A proline sits within a helix on the surface of our target, a DUF7668 domain-containing protein from Micrococcales. Its ring offers a small nonpolar bump with no hydrogen bond donor, and the binder that approaches it here is a 114-residue nanobody.

The target sequence, possibly one domain of the full protein: MNVIRPPEGEEEGPIPLAWRPTLTAIVDSLVRRDPVVAQHLQDVERVSDAVRDQCVEALAAYGDIEFVRLPKSSWDSSVCQKWGDYWRCYIDLWTAQEGRSDLVLEVTARVTPNGFRFAVGSAYVP

The starting nanobody: QVQLVESGGGLVQAGGSLRLSCAASGSISSDAVMGWYRQAPGKQRELVAAIDGDGTTDYADSVKGRFTLSRDNAKNTVYLQMNSLKPEDTAVYYCNVLDYPDYWGQGTQVTVSS

Predicted starting complex, target first:
Amino acid sequence: MNVIRPPEGEEEGPIPLAWRPTLTAIVDSLVRRDPVVAQHLQDVERVSDAVRDQCVEALAAYGDIEFVRLPKSSWDSSVCQKWGDYWRCYIDLWTAQEGRSDLVLEVTARVTPNGFRFAVGSAYVP
Amino acid sequence: QVQLVESGGGLVQAGGSLRLSCAASGSISSDAVMGWYRQAPGKQRELVAAIDGDGTTDYADSVKGRFTLSRDNAKNTVYLQMNSLKPEDTAVYYCNVLDYPDYWGQGTQVTVSS
């Protein structure tokens, strides 16, 4: 298996470059409140209505604050952690008014023969 | 839509070096992540190296330490320096943006003989 992934032996680290386009598109889809999250991305597991609603509600409940498409600066603080055969990504979400928020989006990444598959978990304040 | 043209491939003996170039026909965002992929006959296309606009790079384990990716934003060009080539590096090499690639060029053939 020959894919770009986090260094072996590292428990936590920055989000790999190869994952960033997909993670950005997931966040952008949630910010836009798309009825089907990341519908055109083949490397993202179908996001259930319950998961989508939880994430959108978390963004809406955060306050009188506008979340924005994920900026490059999010990668300076967002991390992934190894959990056995997969990684959990903790993506710092950003706002127009405050910059980086306290809200994170959790997405898992699993290795496949062709690369990676991503599953949206939840949005929350850690 | 940006068009990308790969060049620099060829036939080389094991242990040799090649430098691949990826020239863009249009403007590429300084925030775009660029990558080199390769595909050997009967195998799936795989991403082997990636670089962002700031020059940060990631490599697949099979090429780490042997391949070096660099970027010249002023020329809209990405370079892949391949050293210590092995027969298993034989493939057609393609470049693309990682941000929803819509189009693959013809690629450039790299053949490493024993």
């Amino acid at each position: 298996m020959n894919v770009i992934r986090p260094p072996e032996g590292e428990e936590e680290g920055p989000i790999p470059l190869a994952w960033r386009p997909t993670l950005t598109a997931i966040v952008d889809s949630l910010v836009r409140r798309d009825p089907v999250v990341a519908q055109h991305l083949q490397d993202v597991e179908r996001v259930s209505d319950a998961v989508r609603d939880q994430c959108v509600e978390a963004l809406a409940a955060y306050g009188d604050i506008e979340f924005v498409r994920l900026p490059k600066s999010s990668w300076d603080s967002s991390v992934c952690q190894k959990w056995g055969d997969y990684w959990r990504c903790y993506i710092d979400l950003w706002t127009a008014q405050e910059g980086r928020s306290d809200l994170v989006l959790e997405v898992t990444a699993r290795v496949t023969p062709n690369g990676f598959r991503f599953a949206v978990g939840s949005a929350y304040v850690p | 839509q940006v068009q990308l043209v790969e060049s620099g491939g060829g036939l080389v003996q094991a242990g040799g070096s090649l430098r691949l170039s990826c020239a863009a026909s249009g403007s590429i965002s300084s925030d775009a992540v660029m990558g080199w992929y390769r595909q050997a006959p009967g195998k799936q296309r795989e991403l082997v190296a990636a670089i962002d606009g700031d020059g940060t790079t990631d490599y697949a384990d099979s090429v780490k330490g042997r391949f070096t990716l660099s970027r010249d934003n002023a020329k809209n060009t990405v370079y892949l320096q391949m050293n210590s080539l092995k027969p298993e590096d034989t493939a057609v090499y393609y470049c693309n943006v990682l941000d929803y690639p819509d189009y693959w060029g013809q690629g450039t053939q790299v053949t490493v003989s024993s």

All structures and outcomes here are computed, and none has been checked by experiment. Numbering runs sequentially along each chain, without an antibody numbering scheme.

That proline is the target's Pro21, flanked by Leu17, Ala18, Thr22 and Ala25. At the start, the binder's Leu98 rests on Ala18 and Pro21, its Asp52 and Asp58 lie against Leu17, and its Asp54 forms a salt bridge with Lys72. Framework residues also reach the target's N-terminus. Each trial alters the best design so far and is judged against it.

## Trial 1: Tyr59Asn

The binder's Tyr59, in CDR2, only grazes the target's Ile4. Replacing it with asparagine has a neutral predicted effect. The smaller side chain grazes Ile4 too, suggesting that the ring adds little here. The starting design stays.

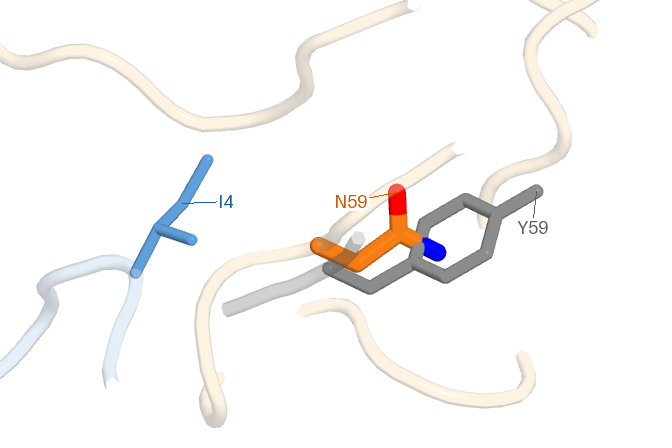
Tyr59Asn beside the target's Ile4, with the old side chain in gray, the new one in orange and target residues in blue. Each close-up shows one of several predicted models, with close polar atoms joined by dashes; the discussion ignores those that don't recur across predictions.

## Trial 2: Asp102Asn

Asp102, in the binder's CDR3, has no lasting contact with the target. Swapping its acid for an amide has a positive predicted effect, and Asn102 is carried forward. It makes no lasting contact either, so contacts don't explain the gain, though shedding a negative charge may help.

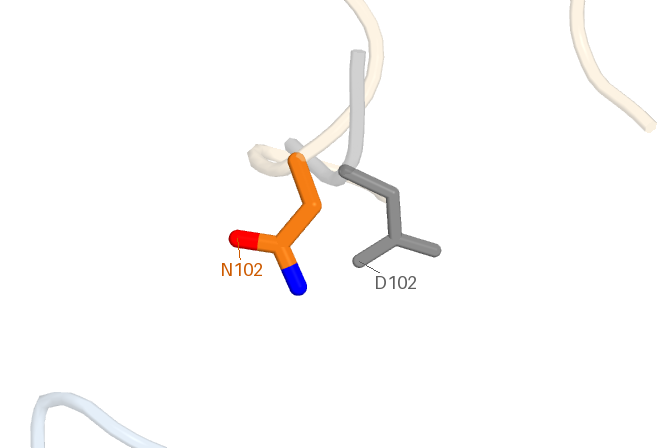
Asp102Asn, with the old binder laid onto the new pose and no target residue near enough to draw.

## Trial 3: Asp99Phe

This replacement puts an aromatic ring in CDR3, where Asp99 lies against the target's Pro21. The predicted effect is negative, so Asp99 stays. Phenylalanine actually touches more of the target: Pro21, Thr22, Ala25 and Leu41. Its bulk may disturb how the loop sits, a reminder that wider contact need not mean a better fit.

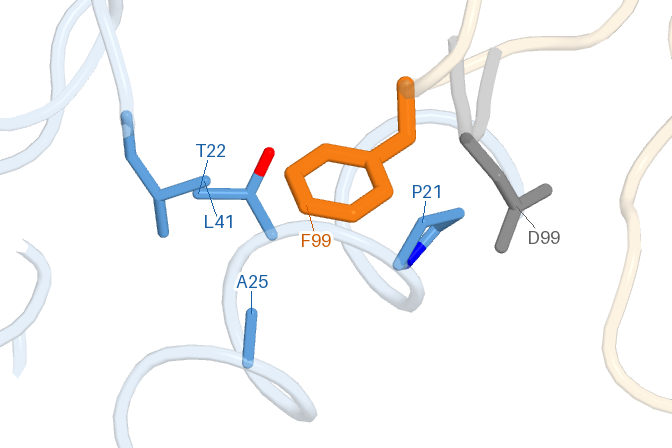
Asp99Phe with the target's Pro21, Thr22, Ala25 and Leu41.

## Trial 4: Val33Glu

In CDR1, Val33 presses against the target's Pro21. With glutamate in its place, the predicted effect is strongly negative, and the model cannot place the binder reliably. A longer, charged side chain is probably a poor partner for the nonpolar ring. Valine is kept.

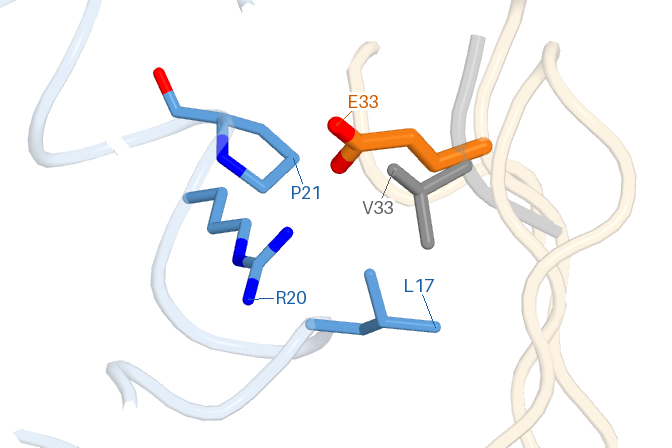
Val33Glu laid onto the earlier design's pose, near the target's Leu17, Arg20 and Pro21.

## Trial 5: Leu98Asn

Leu98, in CDR3, now rests on the target's Ala18, and the replacement is a polar side chain of similar size. The predicted effect is positive, making this the best design so far.

Asn98 lies against Pro21 and hydrogen bonds to both Thr22 and the backbone of Ala18. The pose shifts: the binder's Val33 reaches Leu17, its Arg45 meets Asn114 and forms a backbone hydrogen bond with Pro113, and its Asp99 leaves Pro21. The amide likely anchors the loop by pairing with polar groups that leucine cannot satisfy.

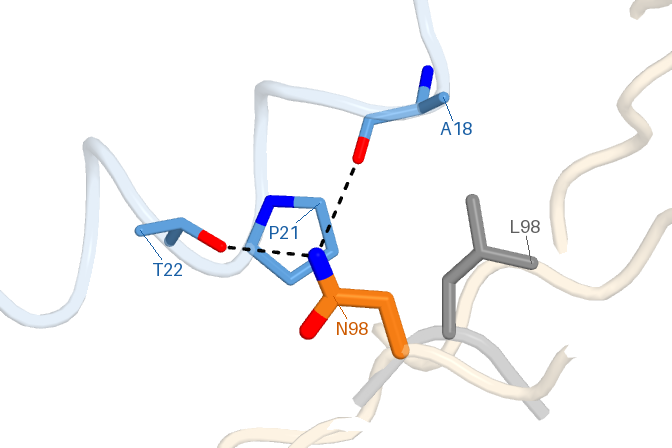
Leu98Asn with the target's Ala18, Pro21 and Thr22.

## Trial 6: Val33Arg

The binder's Val33, now touching both Leu17 and Pro21, becomes arginine. This has a strongly negative predicted effect, with no trustworthy pose, and is dropped. Since both signs of charge fare badly, the likely problem is fitting a long, charged side chain onto a tight nonpolar patch.

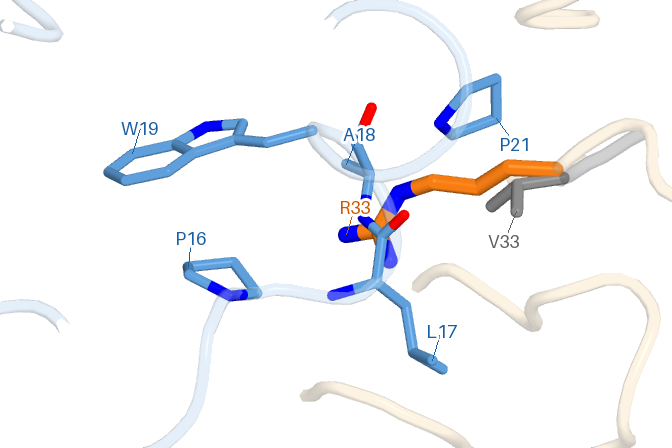
Val33Arg laid onto the earlier design's pose, near the target's Leu17, Ala18 and Pro21.

## Trial 7: Tyr100Leu

Tyr100 extends from CDR3 onto the target's Ala25 and Leu41. For leucine, the predicted effect is neutral, and tyrosine remains. Leu100 keeps Leu41 but trades Ala25 for Pro21 and Thr22, as the pose shifts and the binder's Val33 picks up Ala18. This patch seems to accept nonpolar surface without needing a ring.

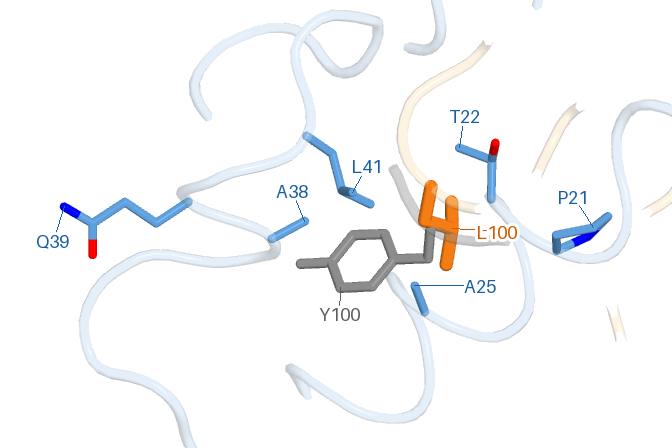
Tyr100Leu among the target's Pro21, Thr22, Ala25 and Leu41.

## Trial 8: Asp31Asn, Asp58Asn and Asn98Phe

Three binder residues change together. Asp31 in CDR1 brushes Pro21, Arg69 and Lys72, Asp58 in CDR2 rests on Leu17, and Asn98 holds its hydrogen bonds to Ala18 and Thr22.

The predicted effect is strongly negative, no dependable pose emerges, and all three are discarded. Phenylalanine cannot make the hydrogen bonds of Asn98, which makes it a suspect, but the two lost charges could also matter.

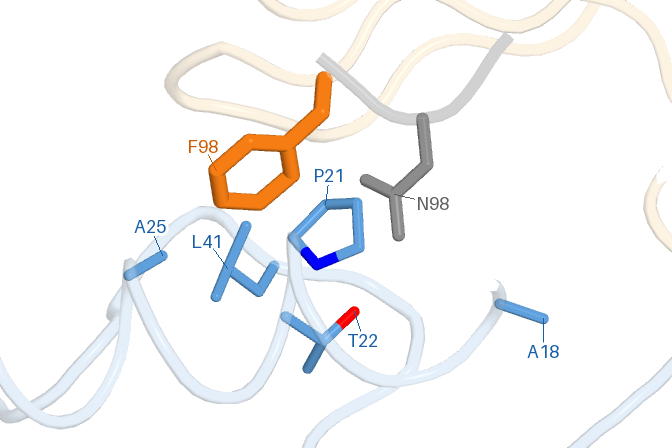
Asn98Phe with the target's Ala18, Pro21, Thr22, Ala25 and Leu41.

## Trial 9: Thr56Ser

Thr56, in CDR2, leans on the target's Leu17, and serine removes just one methyl group. The predicted effect comes out positive, so Ser56 joins the best design so far. It touches Leu17 only lightly. The methyl may have crowded the leucine, though the contacts alone don't account for the gain.

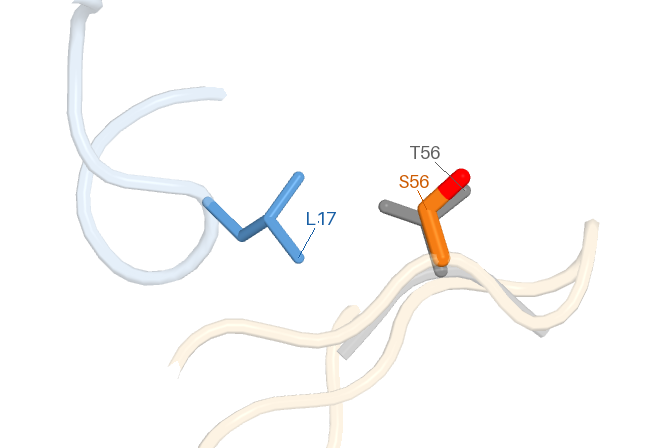
Thr56Ser next to the target's Leu17.

## Trial 10: Pro101Gly

The binder's Pro101 makes no persistent target contact, and glycine would loosen this stretch of CDR3. The predicted effect is neutral, leaving proline in place. Gly101 skims Leu41, while neighboring Tyr100 gives up Ala25 and Leu41 for Pro21, Thr24 and a hydrogen bond to Arg69. The gains and losses appear to cancel.

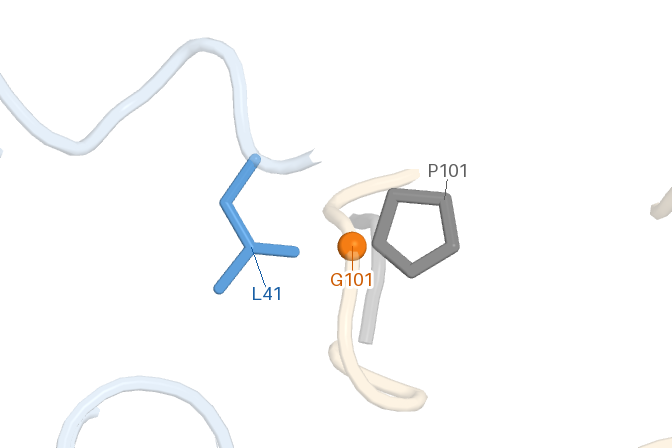
Pro101Gly near the target's Leu41.

## Trial 11: Val33Ile, Asp52Glu and Tyr59Trp

Each of these replacements enlarges a binder side chain while keeping its character. Val33 sits on Leu17 and Pro21, Asp52 in CDR2 grazes Leu17, and Tyr59 brushes Met1 and Val3.

Together they have a strongly negative predicted effect, with no reliable placement, and none is kept. Crowding around Leu17 is plausible, but no single replacement can be blamed.

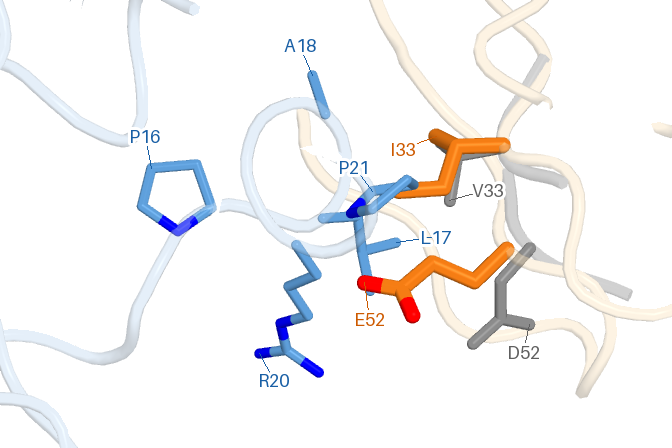
Val33Ile and Asp52Glu laid onto the earlier design's pose, near the target's Leu17, Ala18 and Pro21.

## Trial 12: Asn98Leu

Here the binder's Asn98, bonded to Ala18 and Thr22 and resting on Pro21, reverts to leucine. The predicted effect is strongly negative, so asparagine stays.

Leucine touches Ala18 and Pro21 but makes neither hydrogen bond. The binder slides toward its starting arrangement, with Glu46 and Leu47 on the target's Asn2 and Ile4. Its Val33 loses Leu17, and its Arg45 loses Pro113 and Asn114. The amide seems to help position the whole nanobody.

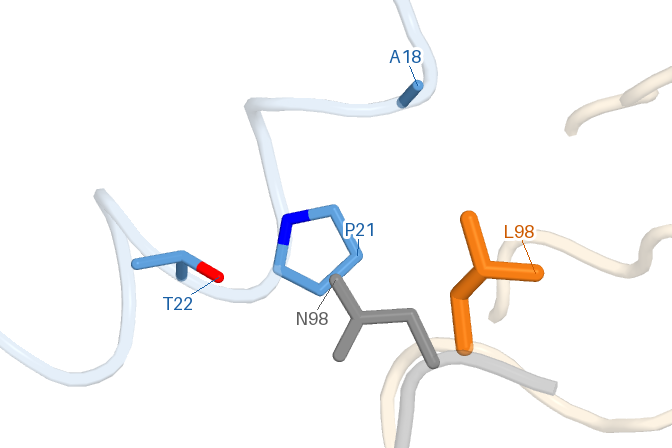
Asn98Leu with the target's Ala18, Pro21 and Thr22.

## Trial 13: Asn98Ile

The same doubly hydrogen-bonded Asn98 now becomes isoleucine, which branches closer to the backbone. A strongly negative predicted effect follows, and the replacement is dropped. Ile98 keeps only Pro21, and the pose slips much as it does with leucine, despite a new hydrogen bond from the binder's Ser30 backbone to Lys72. Neither nonpolar shape appears able to stand in for the amide.

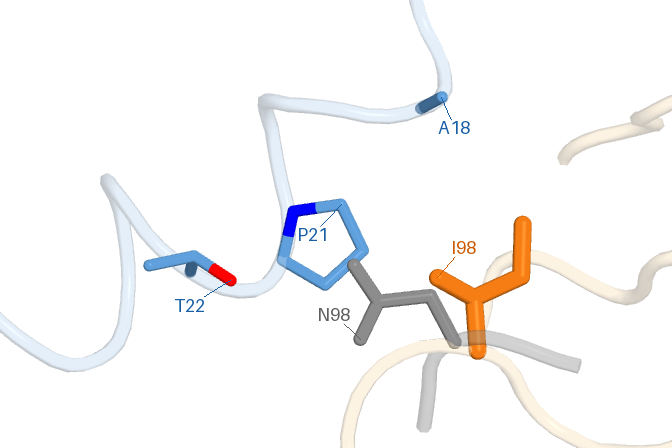
Asn98Ile with the target's Ala18, Pro21 and Thr22.

## Trial 14: Asp31Gln

The binder's Asp31 lightly touches Pro21 and Lys72. Exchanging it for the longer, uncharged glutamine is neutral in its predicted effect, so aspartate remains. Gln31 brushes only Pro21, which suggests that the charge contributes little in this arrangement.

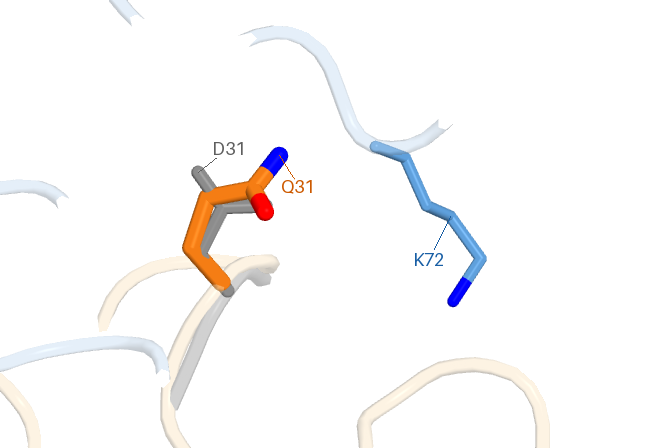
Asp31Gln near the target's Lys72.

## Trial 15: Ile51Val

Ile51, in CDR2, just reaches the target's Leu17, and valine is one carbon smaller. The predicted effect is neutral and the replacement is not adopted. Val51 makes the same faint contact, so the extra carbon probably matters little.

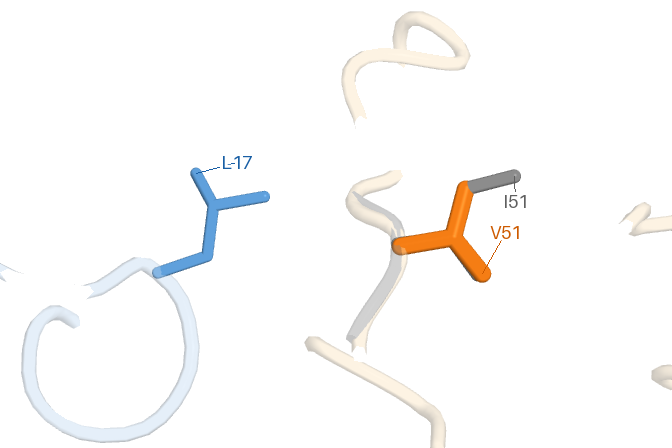
Ile51Val beside the target's Leu17.

## Trial 16: Val33Lys

Lysine takes the place of the binder's Val33, which covers Leu17 and Pro21. The predicted effect is strongly negative, and valine is retained. The binder adopts a different pose in which Lys33 has no stable target contact. As with glutamate and arginine, length and charge seem ill-suited to this nonpolar spot.

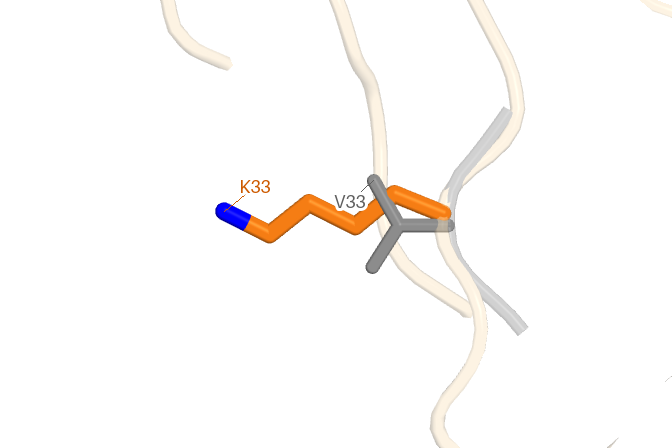
Val33Lys, with the old binder laid onto the new pose and no target residue near enough to draw.

## Trial 17: Ile51Val, Thr57Arg and Tyr100Arg

In CDR2, Ile51 and Thr57 both skim the target's Leu17, while Tyr100 in CDR3 lies on Ala25 and Leu41. Replacing all three has a positive predicted effect, and all are carried forward.

Val51 and Arg57 still only skim Leu17. Arg100 spans Pro21, Ala25 and Leu41, presumably using its hydrocarbon stem, although its charge lies close to the target's like-charged Arg69. Elsewhere, the binder's Asp31 gains a salt bridge with Arg69 and its Ser56 settles on Leu17. Ile51Val was neutral alone, which points toward the arginines, but their contributions cannot be separated.

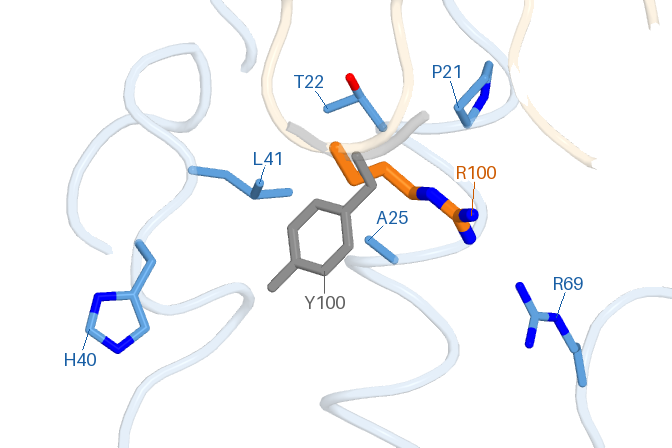
Tyr100Arg among the target's Pro21, Ala25, Leu41 and Arg69.

## Trial 18: Arg100Asp

This replacement reverses the charge of the binder's Arg100, which lies across Pro21, Ala25 and Leu41 near the target's Arg69. The predicted effect is strongly negative, so arginine stays.

Asp100 touches Leu41 and hydrogen bonds to His40, but loses Pro21 and Ala25. The salt bridge from the binder's Asp31 to Arg69 also disappears. Tyrosine, leucine and arginine all offer nonpolar surface that aspartate lacks, and this probably matters more than matching charges.

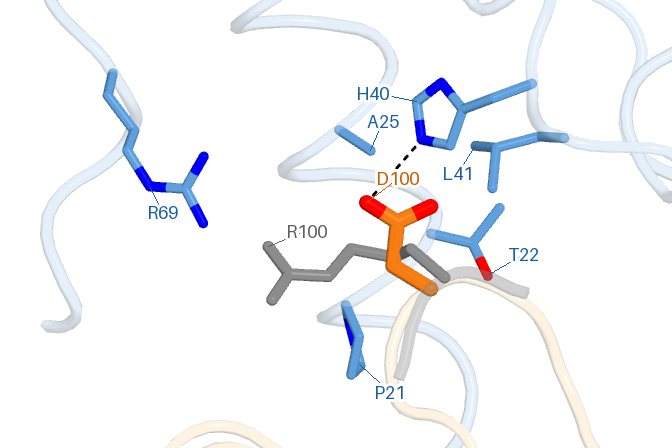
Arg100Asp among the target's Pro21, Ala25, His40, Leu41 and Arg69.

## What this target wants

The best design overall comes from trial 17 and carries Ile51Val, Thr56Ser, Thr57Arg, Leu98Asn, Tyr100Arg and Asp102Asn. Its predicted interface is confident and far better than the starting one.

Its sequence: QVQLVESGGGLVQAGGSLRLSCAASGSISSDAVMGWYRQAPGKQRELVAAVDGDGSRDYADSVKGRFTLSRDNAKNTVYLQMNSLKPEDTAVYYCNVNDRPNYWGQGTQVTVSS

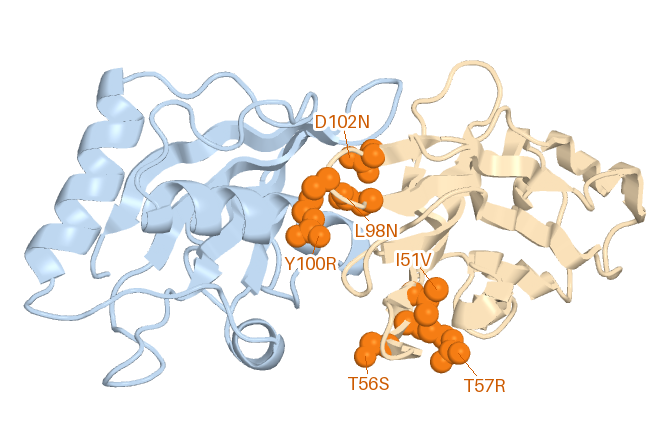
The final complex, with the target in pale blue, the binder in pale orange and side chains that differ from the start as orange spheres.

The predictions favor a binder that surrounds the target's Pro21 from three positions. Position 33 suits a compact nonpolar residue, valine, against Leu17 and Pro21. Position 98 suits asparagine, bonded to Thr22 and the Ala18 backbone. Position 100 needs enough hydrocarbon to reach across the patch beside Leu41, as arginine, tyrosine and leucine do.

Around this core, the predictions favor a small serine at 56 beside Leu17 and a neutral asparagine at 102, which hydrogen bonds to the target's Asp43 in the final model. That model also pairs the binder's Asp31 with Arg69, Asp54 with Lys72 and Asp58 with the Leu17 backbone, while framework residues Tyr37, Gln44 and Arg45 meet Phe116, Val111 and Asn114. These supporting contacts are less well tested.

The predictions argue against long, charged side chains at 33, nonpolar replacements at 98, phenylalanine at 99 and aspartate at 100.